Mutating a minibinder against a Piscirickettsiaceae peptidyl-prolyl cis-trans isomerase

The target is a peptidyl-prolyl cis-trans isomerase from Piscirickettsiaceae, possibly one domain of the protein.

Target sequence: MTEQTTKKESDPTGELPRVTESSSLGIVFRLSLADGEEVEATQEDEIFRFEMGDGELFPALEQWLVGLELGTRAQLGLSPAQAFGEPDPSNVHRMPRSDFPESMALEAGFVVGLNTPSGDEVPATVLAVDDDVVTLDFNHPLAGKALNFDVTVVEIDGQAMTS

Starting binder, 66 residues: MSPAVVAYKARALTLLYRARRRDGRLTPRQERRRRRLRAFFRREGIAVVFPDASRLSPALRAFLAR

A model of the two together, with the target as the first chain:
């Protein structure tokens, strides 16, 4: 069961702004696996500032911010479908070891950054290295994982909570 | 330490190096994050590899272009 709990804080002087798909945001957050293991978090006194859609926060997490009021703390239990989706077996590729530079150290658990011809870099996780074969996983590492996303919206479009 | 968290952090570091190559530099926030990620991998003894695409075989390059 996925349940969202929101602890509301409001400015008594009037209506507060809400997050939209084009907002500039400041947030404080903690992202963890379902068992509580931290994936990433803002540091003490840090505010993570970004523009919706600019790529700094994954779209999978951004969608859950839309509609939150300034000052809201949301504690979200996200299923894989609500987060990074399920891993797709078609994103796992077995490649000859000879396709990689001989000097490259490859071991299970390593991440390699593979450039496309267009110059984009595509990360992949090495799942296995057997004799002459390297198995690469191009899925997002959090695919298939349920997550806890604890986020507080502290700034919207330059406006912070005031008395 | 779960393998998923390790892979997430390694992916994050890979993407920061891509951003630095593209932009010539990182922002101060990105640089702090890069340093934290590098410290993590140093403590864990985990190598993160960044191959030059120009040195990959034609077959692998063709796959990555799809």
């Amino acid at each position: 069961m996925t349940e969202q709990t929101t602890k509301k804080e409001s400015d008594p002087t009037g209506e507060l702004p809400r997050v939209t798909e084009s907002s500039s945001l400041g947030i404080v957050f903690r992202l963890s696996l379902a068992d509580g293991e931290e994936v990433e978090a803002t540091q003490e006194d840090e505010i993570f500032r970004f523009e919706m859609g600019d790529g700094e926060l994954f779209p999978a997490l951004e969608q859950w911010l839309v509609g939150l009021e300034l000052g809201t703390r949301a504690q979200l239990g996200l299923s894989p479908a609500q987060a990074f989706g399920e891993p797709d077996p078609s994103n796992v590729h077995r490649m000859p070891r000879s396709d990689f530079p001989e000097s490259m150290a490859l071991e299970a658990g390593f991440v390699v950054g593979l450039n496309t011809p267009s110059g984009d870099e595509v990360p992949a996780t090495v799942l296995a290295v057997d004799d002459d074969v390297v198995t690469l996983d191009f899925n997002h590492p959090l695919a298939g994982k349920a997550l806890n996303f604890d986020v507080t919206v502290v700034e919207i479009d330059g406006q912070a909570m005031t008395s | 330490m779960s393998p998923a968290v390790v892979a997430y952090k390694a992916r994050a570091l890979t993407l920061l190096y891509r951003a630095r190559r593209r932009d010539g530099r990182l922002t101060p926030r990105q640089e702090r994050r890069r340093r934290r990620l590098r410290a993590f991998f140093r403590r864990e003894g985990i190598a993160v590899v960044f191959p030059d695409a120009s040195r990959l075989s034609p077959a692998l390059r063709a796959f990555l272009a799809r």

In the starting design, helix 1 lies across target V39, V111, P123 and H140 to L142, and helix 2 reaches target E40, Q43 and F48. A long loop follows the target strand around G113, and helix 3 rests on target H93, M95 and F138. Every structure and outcome here is computed, and none is measured in an assay. Each mutant is made from the best design so far and compared with it. Residues belong to the binder unless marked as the target's.

Mutant 1. Note on A to W at position 4, R to I at position 11 and R to Y at position 36: predicted binding goes down. Beforehand, A4 grazes target P141, L142 and K145, R11 lies against target P123, H140 and P141, and R36 meets target Q43. The mutant cannot be placed reliably, so its contacts do not show which mutation is responsible.

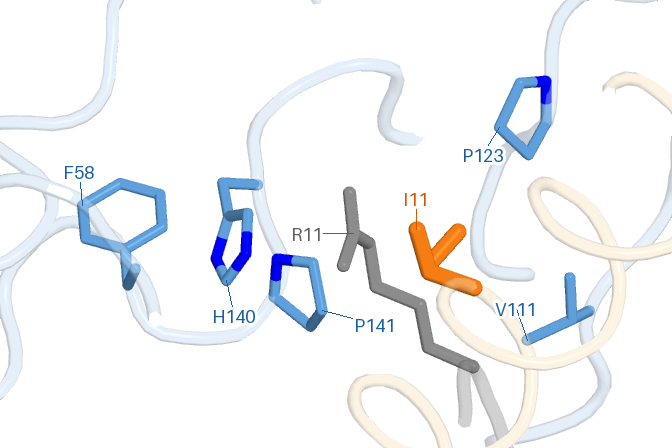
R to I at position 11 near target P123, H140 and P141, with the old side chain in gray, the new one in orange and target residues in blue. These views use one predicted model apiece and draw its polar contacts as dashes; the text follows the consensus of the predictions, so the two can differ.

Mutant 2. The variant with only R to I at position 11 is a weaker predicted binder than the best design so far. Its placement is again uncertain, and this mutation alone is enough to do harm. A short, branched isoleucine probably cannot match arginine's reach along the target's rings, and it has no polar tip.

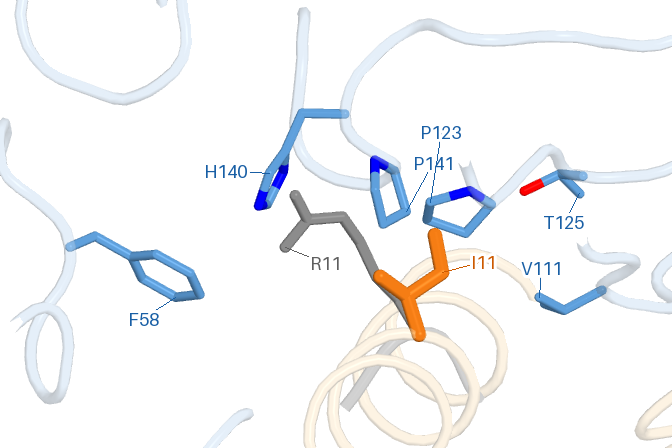
R to I at position 11, with target V111, P123, H140 and P141.

Mutant 3. As for T to I at position 14, the binder is predicted to bind better. In helix 1, T14 touches target P123, while I14 also reaches target G113. Replacing a hydroxyl with a larger hydrocarbon group likely suits this mostly nonpolar patch. I14 is carried forward.

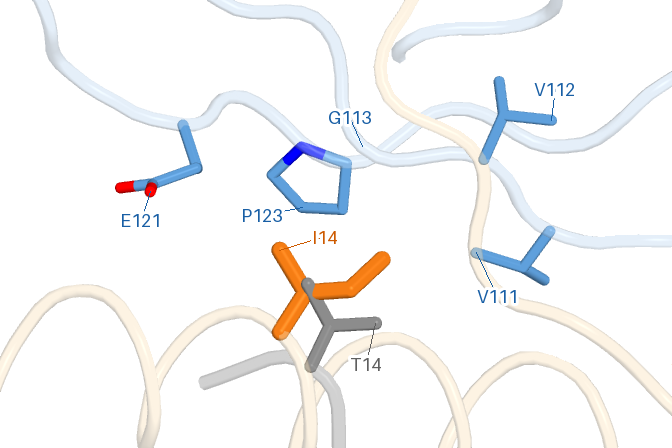
T to I at position 14, with target V111, V112, G113 and P123.

Mutant 4. Note on V to G at position 49: predicted binding goes up. The loop gives up valine's contacts with target M104 and V112, but keeps its backbone hydrogen bond to target G113 and adds one to target V111. Glycine may let the backbone settle against the strand edge, although the contacts do not fully explain the gain. G49 is kept.

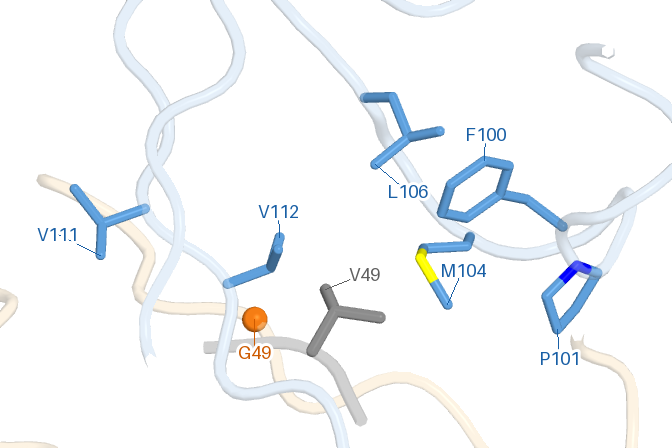
V to G at position 49, with target M104, V111 and V112.

Mutant 5. The variant with R to E at position 11, R to Q at position 21 and F to L at position 63 is a far weaker predicted binder than the best design so far. E11 no longer reaches target H140, Q21 loses the salt bridge to target E121, and L63 keeps target H93 but loses target F138. Removing positive charge probably suits this acidic target poorly, but the mutations cannot be judged separately.

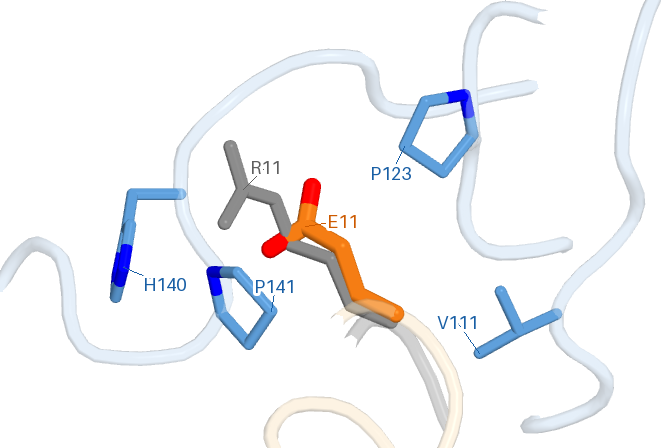
R to E at position 11, with target P123, H140 and P141.

Mutant 6. As for P to V at position 51, the binder is expected to bind better. V51 keeps proline's contacts with target M104 and L114, adds target F100, and forms backbone hydrogen bonds with target G113 and N115. A53 also pairs with the backbone of target N115. Valine supplies the backbone NH that proline lacks and favors an extended chain, which plausibly lets the loop pair like a strand. V51 is kept.

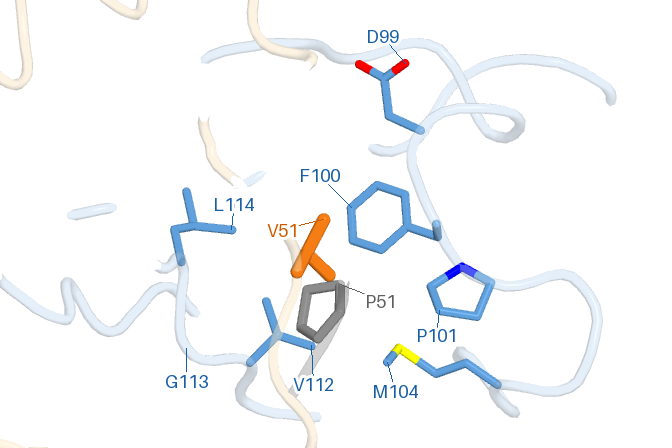
P to V at position 51, with target F100, M104, G113 and L114.

Mutant 7. Note on R to K at position 55: predicted binding stays put. In the loop, R55 donates a hydrogen bond to the backbone of target S98 and leans on target D99, whereas K55 only brushes the latter. Those contacts seem dispensable here, at least with the positive charge retained. R55 stays.

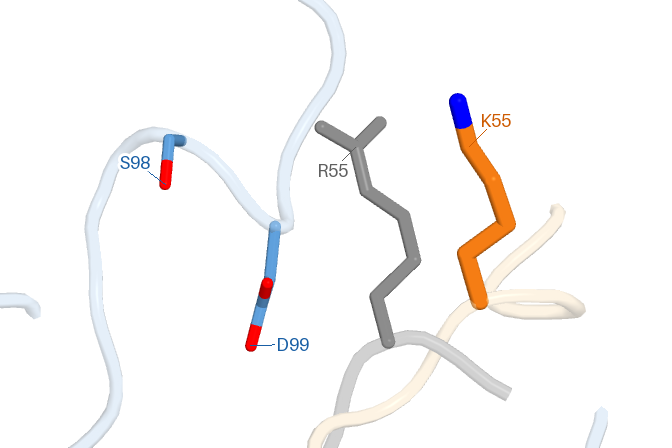
R to K at position 55, with target S98 and D99.

Mutant 8. The variant with F to L at position 40, G to V at position 49 and L to A at position 60 is about level with the best design so far in predicted binding. Position 40 makes no lasting target contact either way. V49 regains target M104 and V112, while A60 keeps target M95 but loses target H93 and F138. Gains and losses may cancel, and valine at 49 is evidently tolerable in this combination. None is kept.

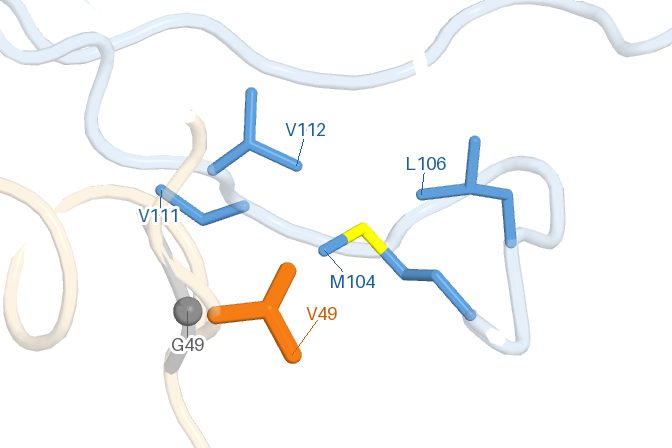
G to V at position 49, with target M104, V111 and V112.

Mutant 9. As for V to A at position 5, R to A at position 11 and V to I at position 51, the binder is predicted to bind far worse. A5 largely loses valine's packing against target L33, E37 and V39, and A11 loses both packing and a hydrogen bond with target H140. I51 keeps its backbone pairing and adds target M95 and P101. The shortened helix 1 side chains are the likelier cause, though no mutation is isolated.

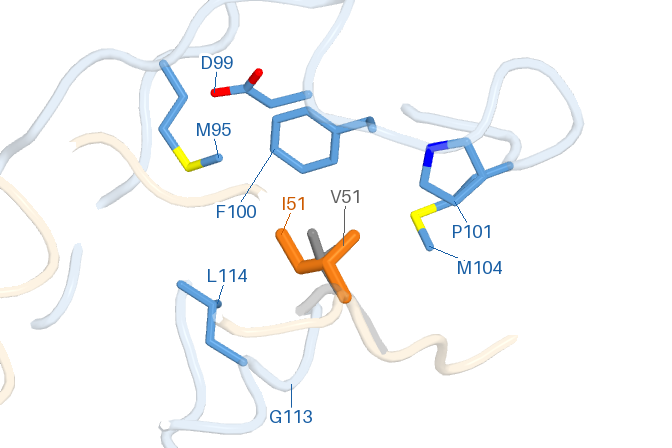
V to I at position 51, with target M95, F100, P101, M104 and L114.

Mutant 10. Note on F to L at position 50: predicted binding goes down. F50 covers target G113, N115 and E121, but L50 reaches only the glycine, and Y17 also loses target E121. A broad, flat ring seems to cover this stretch of strand better than leucine can.

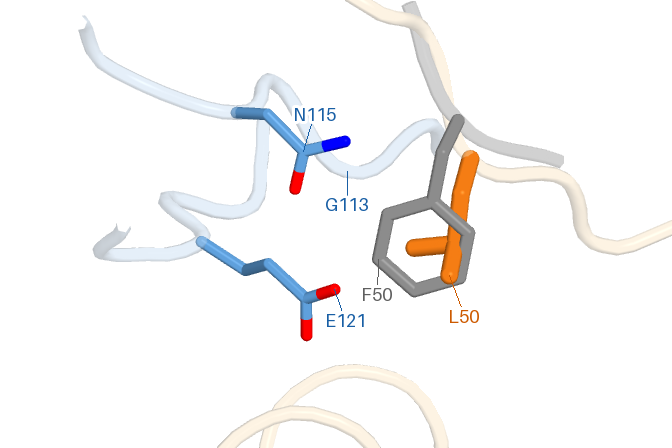
F to L at position 50, with target G113, N115 and E121.

Mutant 11. The variant with A to P at position 47 and D to P at position 52 is a stronger predicted binder than the best design so far. A47 has no consistent contact at this stage, and D52 only skims target N115. Now P47 and its neighbor I46 rest on target F110, and P52 meets target P101. The prolines may stiffen the loop while adding nonpolar contact, and one negative charge is gone. Their shares are unknown, and both are kept.

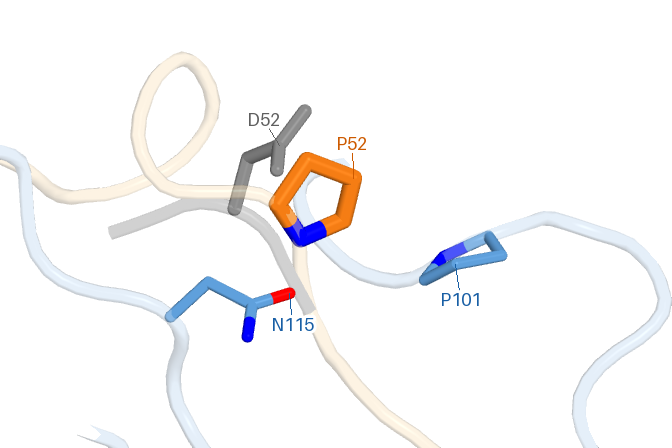
D to P at position 52, with target P101 and N115.

Mutant 12. As for A to K at position 4, A to G at position 10 and L to M at position 60, the binder is expected to bind far worse. Beforehand, A4 sits near target P141, L142 and K145, A10 touches target V111, and L60 contacts target H93, M95 and F138. No dependable pose emerges, so contacts cannot explain the drop.

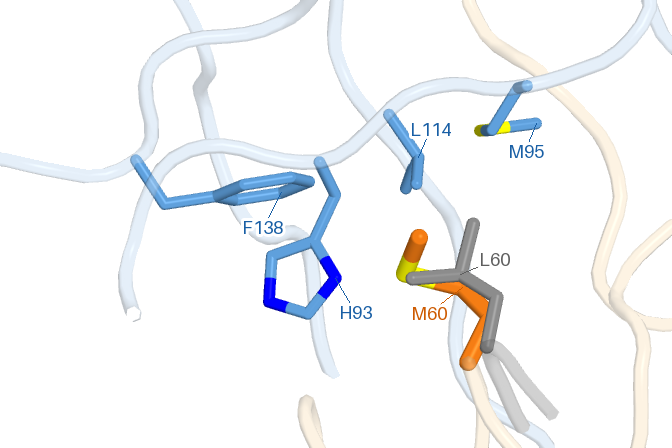
L to M at position 60, with target H93, M95, L114 and F138.

Mutant 13. Note on R to K at position 34: predicted binding stays put. Neither side chain holds a contact with the target from this helix 2 position, and the charge is unchanged. R34 stays.

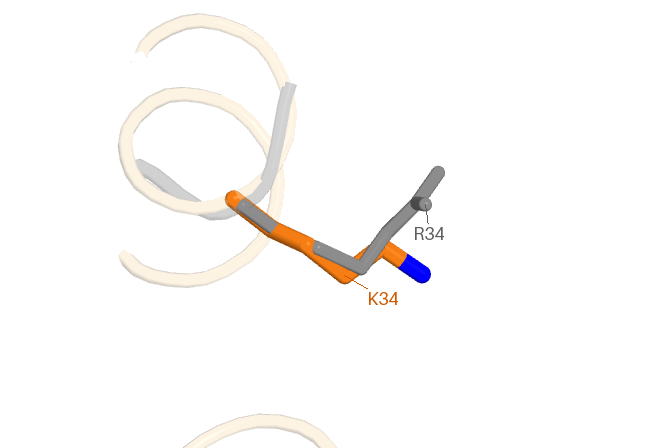
R to K at position 34, with no target residue close enough to draw.

Mutant 14. The variant with R to F at position 29, P to R at position 47 and F to R at position 63 is a weaker predicted binder than the best design so far. F29 keeps target F48 and adds target E46, but loses the salt bridge to target E56. R47 leaves target F110, and R63 loses phenylalanine's contacts with target N91, H93 and F138. The blame cannot be divided, but arginine appears a poor replacement on these aromatic patches, even on an acidic target.

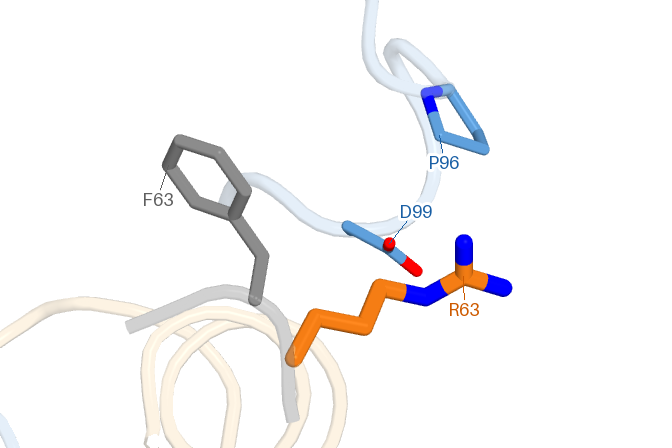
F to R at position 63, with target P96 and D99 and the old binder overlaid on the new pose.

Mutant 15. As for R to K at position 18, the binder is predicted to bind about as well as before. Both side chains lie along target D120 and E121. Lysine trades a hydrogen bond to the backbone of target E121 for a salt bridge with target D120, so either long, positive residue seems to serve. R18 stays.

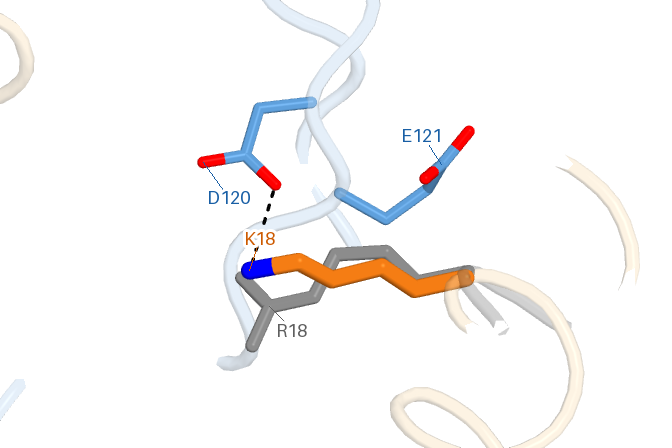
R to K at position 18, with target D120 and E121.

Mutant 16. Note on S to E at position 2, P to T at position 47 and R to E at position 55: predicted binding goes down sharply. E2 loses serine's side-chain hydrogen bond to target E37 and puts negative charge beside target D35 and E37. T47 loses target F110. E55 touches target P101 but gives up arginine's hydrogen bonds to the backbone of target S98, D99 and F100. Charge repulsion and lost packing may both contribute.

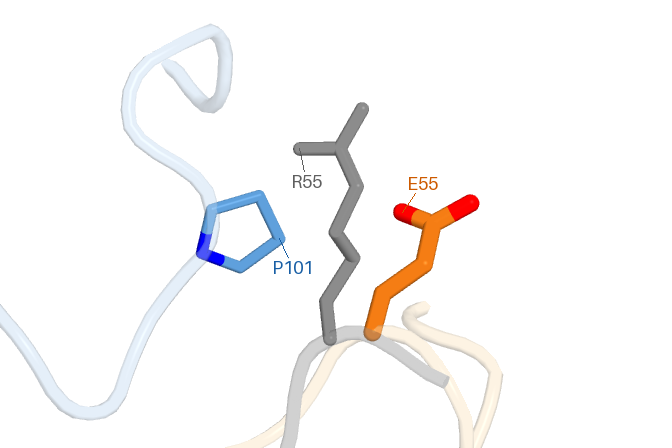
R to E at position 55, with target P101 and the old binder overlaid on the new pose.

Mutant 17. The variant with A to G at position 10, R to E at position 20 and L to M at position 60 is a stronger predicted binder than the best design so far. G10 eases away from target V111, and position 20 has no regular target contact before or after. The flexible M60 keeps target H93, M95 and F138 and adds target L114, a plausible but unisolated source of the gain. Mutant 12 shares G10 and M60, which casts suspicion on its K4, perhaps crowded or repelled near target K145, although E20 could also account for the difference. All three mutations are kept.

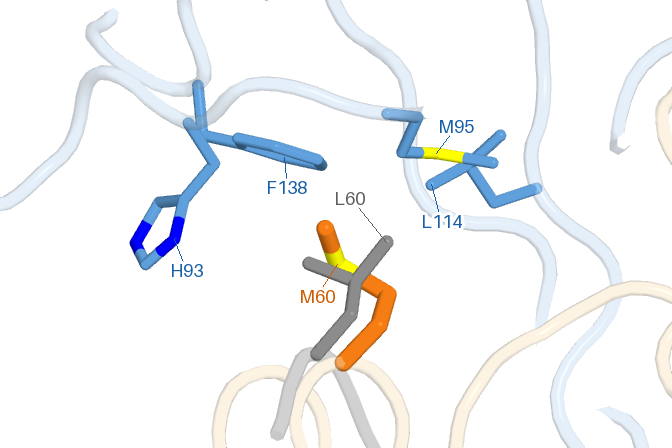
L to M at position 60, with target H93, M95, L114 and F138.

Mutant 18. As for G to A at position 49, the binder is expected to bind about as well as before. The backbone hydrogen bond to target G113 persists and the methyl group touches target M104, while Y8 loses target F58. Backbone pairing, shared by every residue tried here, may matter more than the side chain. G49 stays.

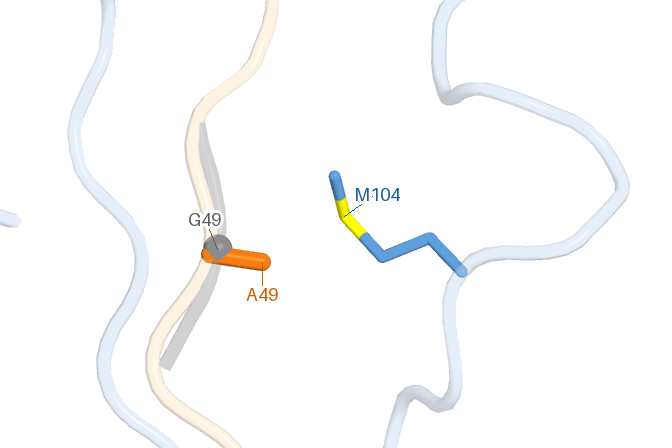
G to A at position 49, with target M104.

Mutant 19. Note on I to W at position 14 and P to S at position 52: predicted binding goes down. W14 adds target E121 and V122 but loses target V112, and S52 retains only a glancing contact with target P101. Nearby, R11 loses target H140 and L15 loses target P123. The bulky ring may displace helix 1, though losing the proline could also matter. Neither is kept.

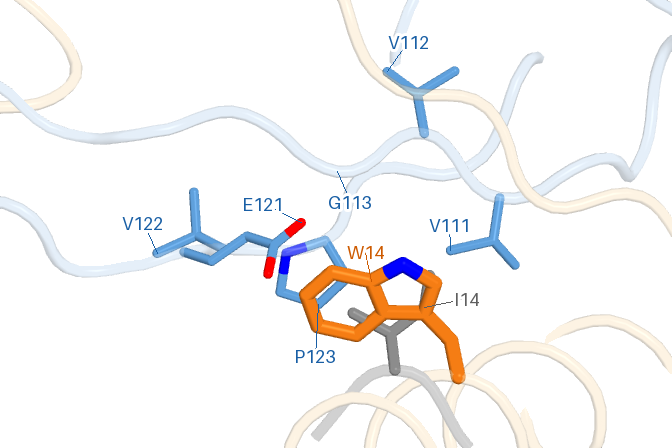
I to W at position 14, with target V111, G113, E121, V122 and P123.

The best design overall is mutant 17, which carries G10, I14, E20, P47, G49, V51, P52 and M60. It is predicted to bind far better than the start, with a confidently modelled interface.

Final binder: MSPAVVAYKGRALILLYRAERRDGRLTPRQERRRRRLRAFFRREGIPVGFVPASRLSPAMRAFLAR

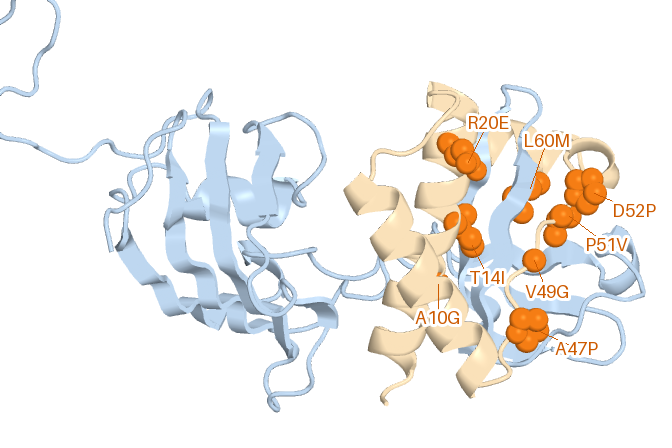
The final complex, with the target in pale blue, the binder in pale orange and side chains that differ from the start as orange spheres.

On helix 1, the predictions favor arginine at 11 against target P123, H140 and P141, and a medium-sized hydrophobic residue at 14. Arginine and lysine both suit position 18, beside target D120 and E121. V5 and Y8 anchor the helix near target V39, although neither is tested alone.

In the loop, they favor backbone pairing with target G113 and N115, with a small residue at 49, an aromatic ring at 50 and valine rather than proline at 51. The prolines at 47 and 52 are favored as a pair. On helix 3, the evidence comes from combined mutations and supports nonpolar M60 and F63 over target H93 and F138.

The predictions argue against replacing R11 or shrinking F50. Less certainly, they argue against large residues at 4, tryptophan at 14, arginine at 47 or 63, and acidic residues at 2 or 55, where the target presents acids of its own.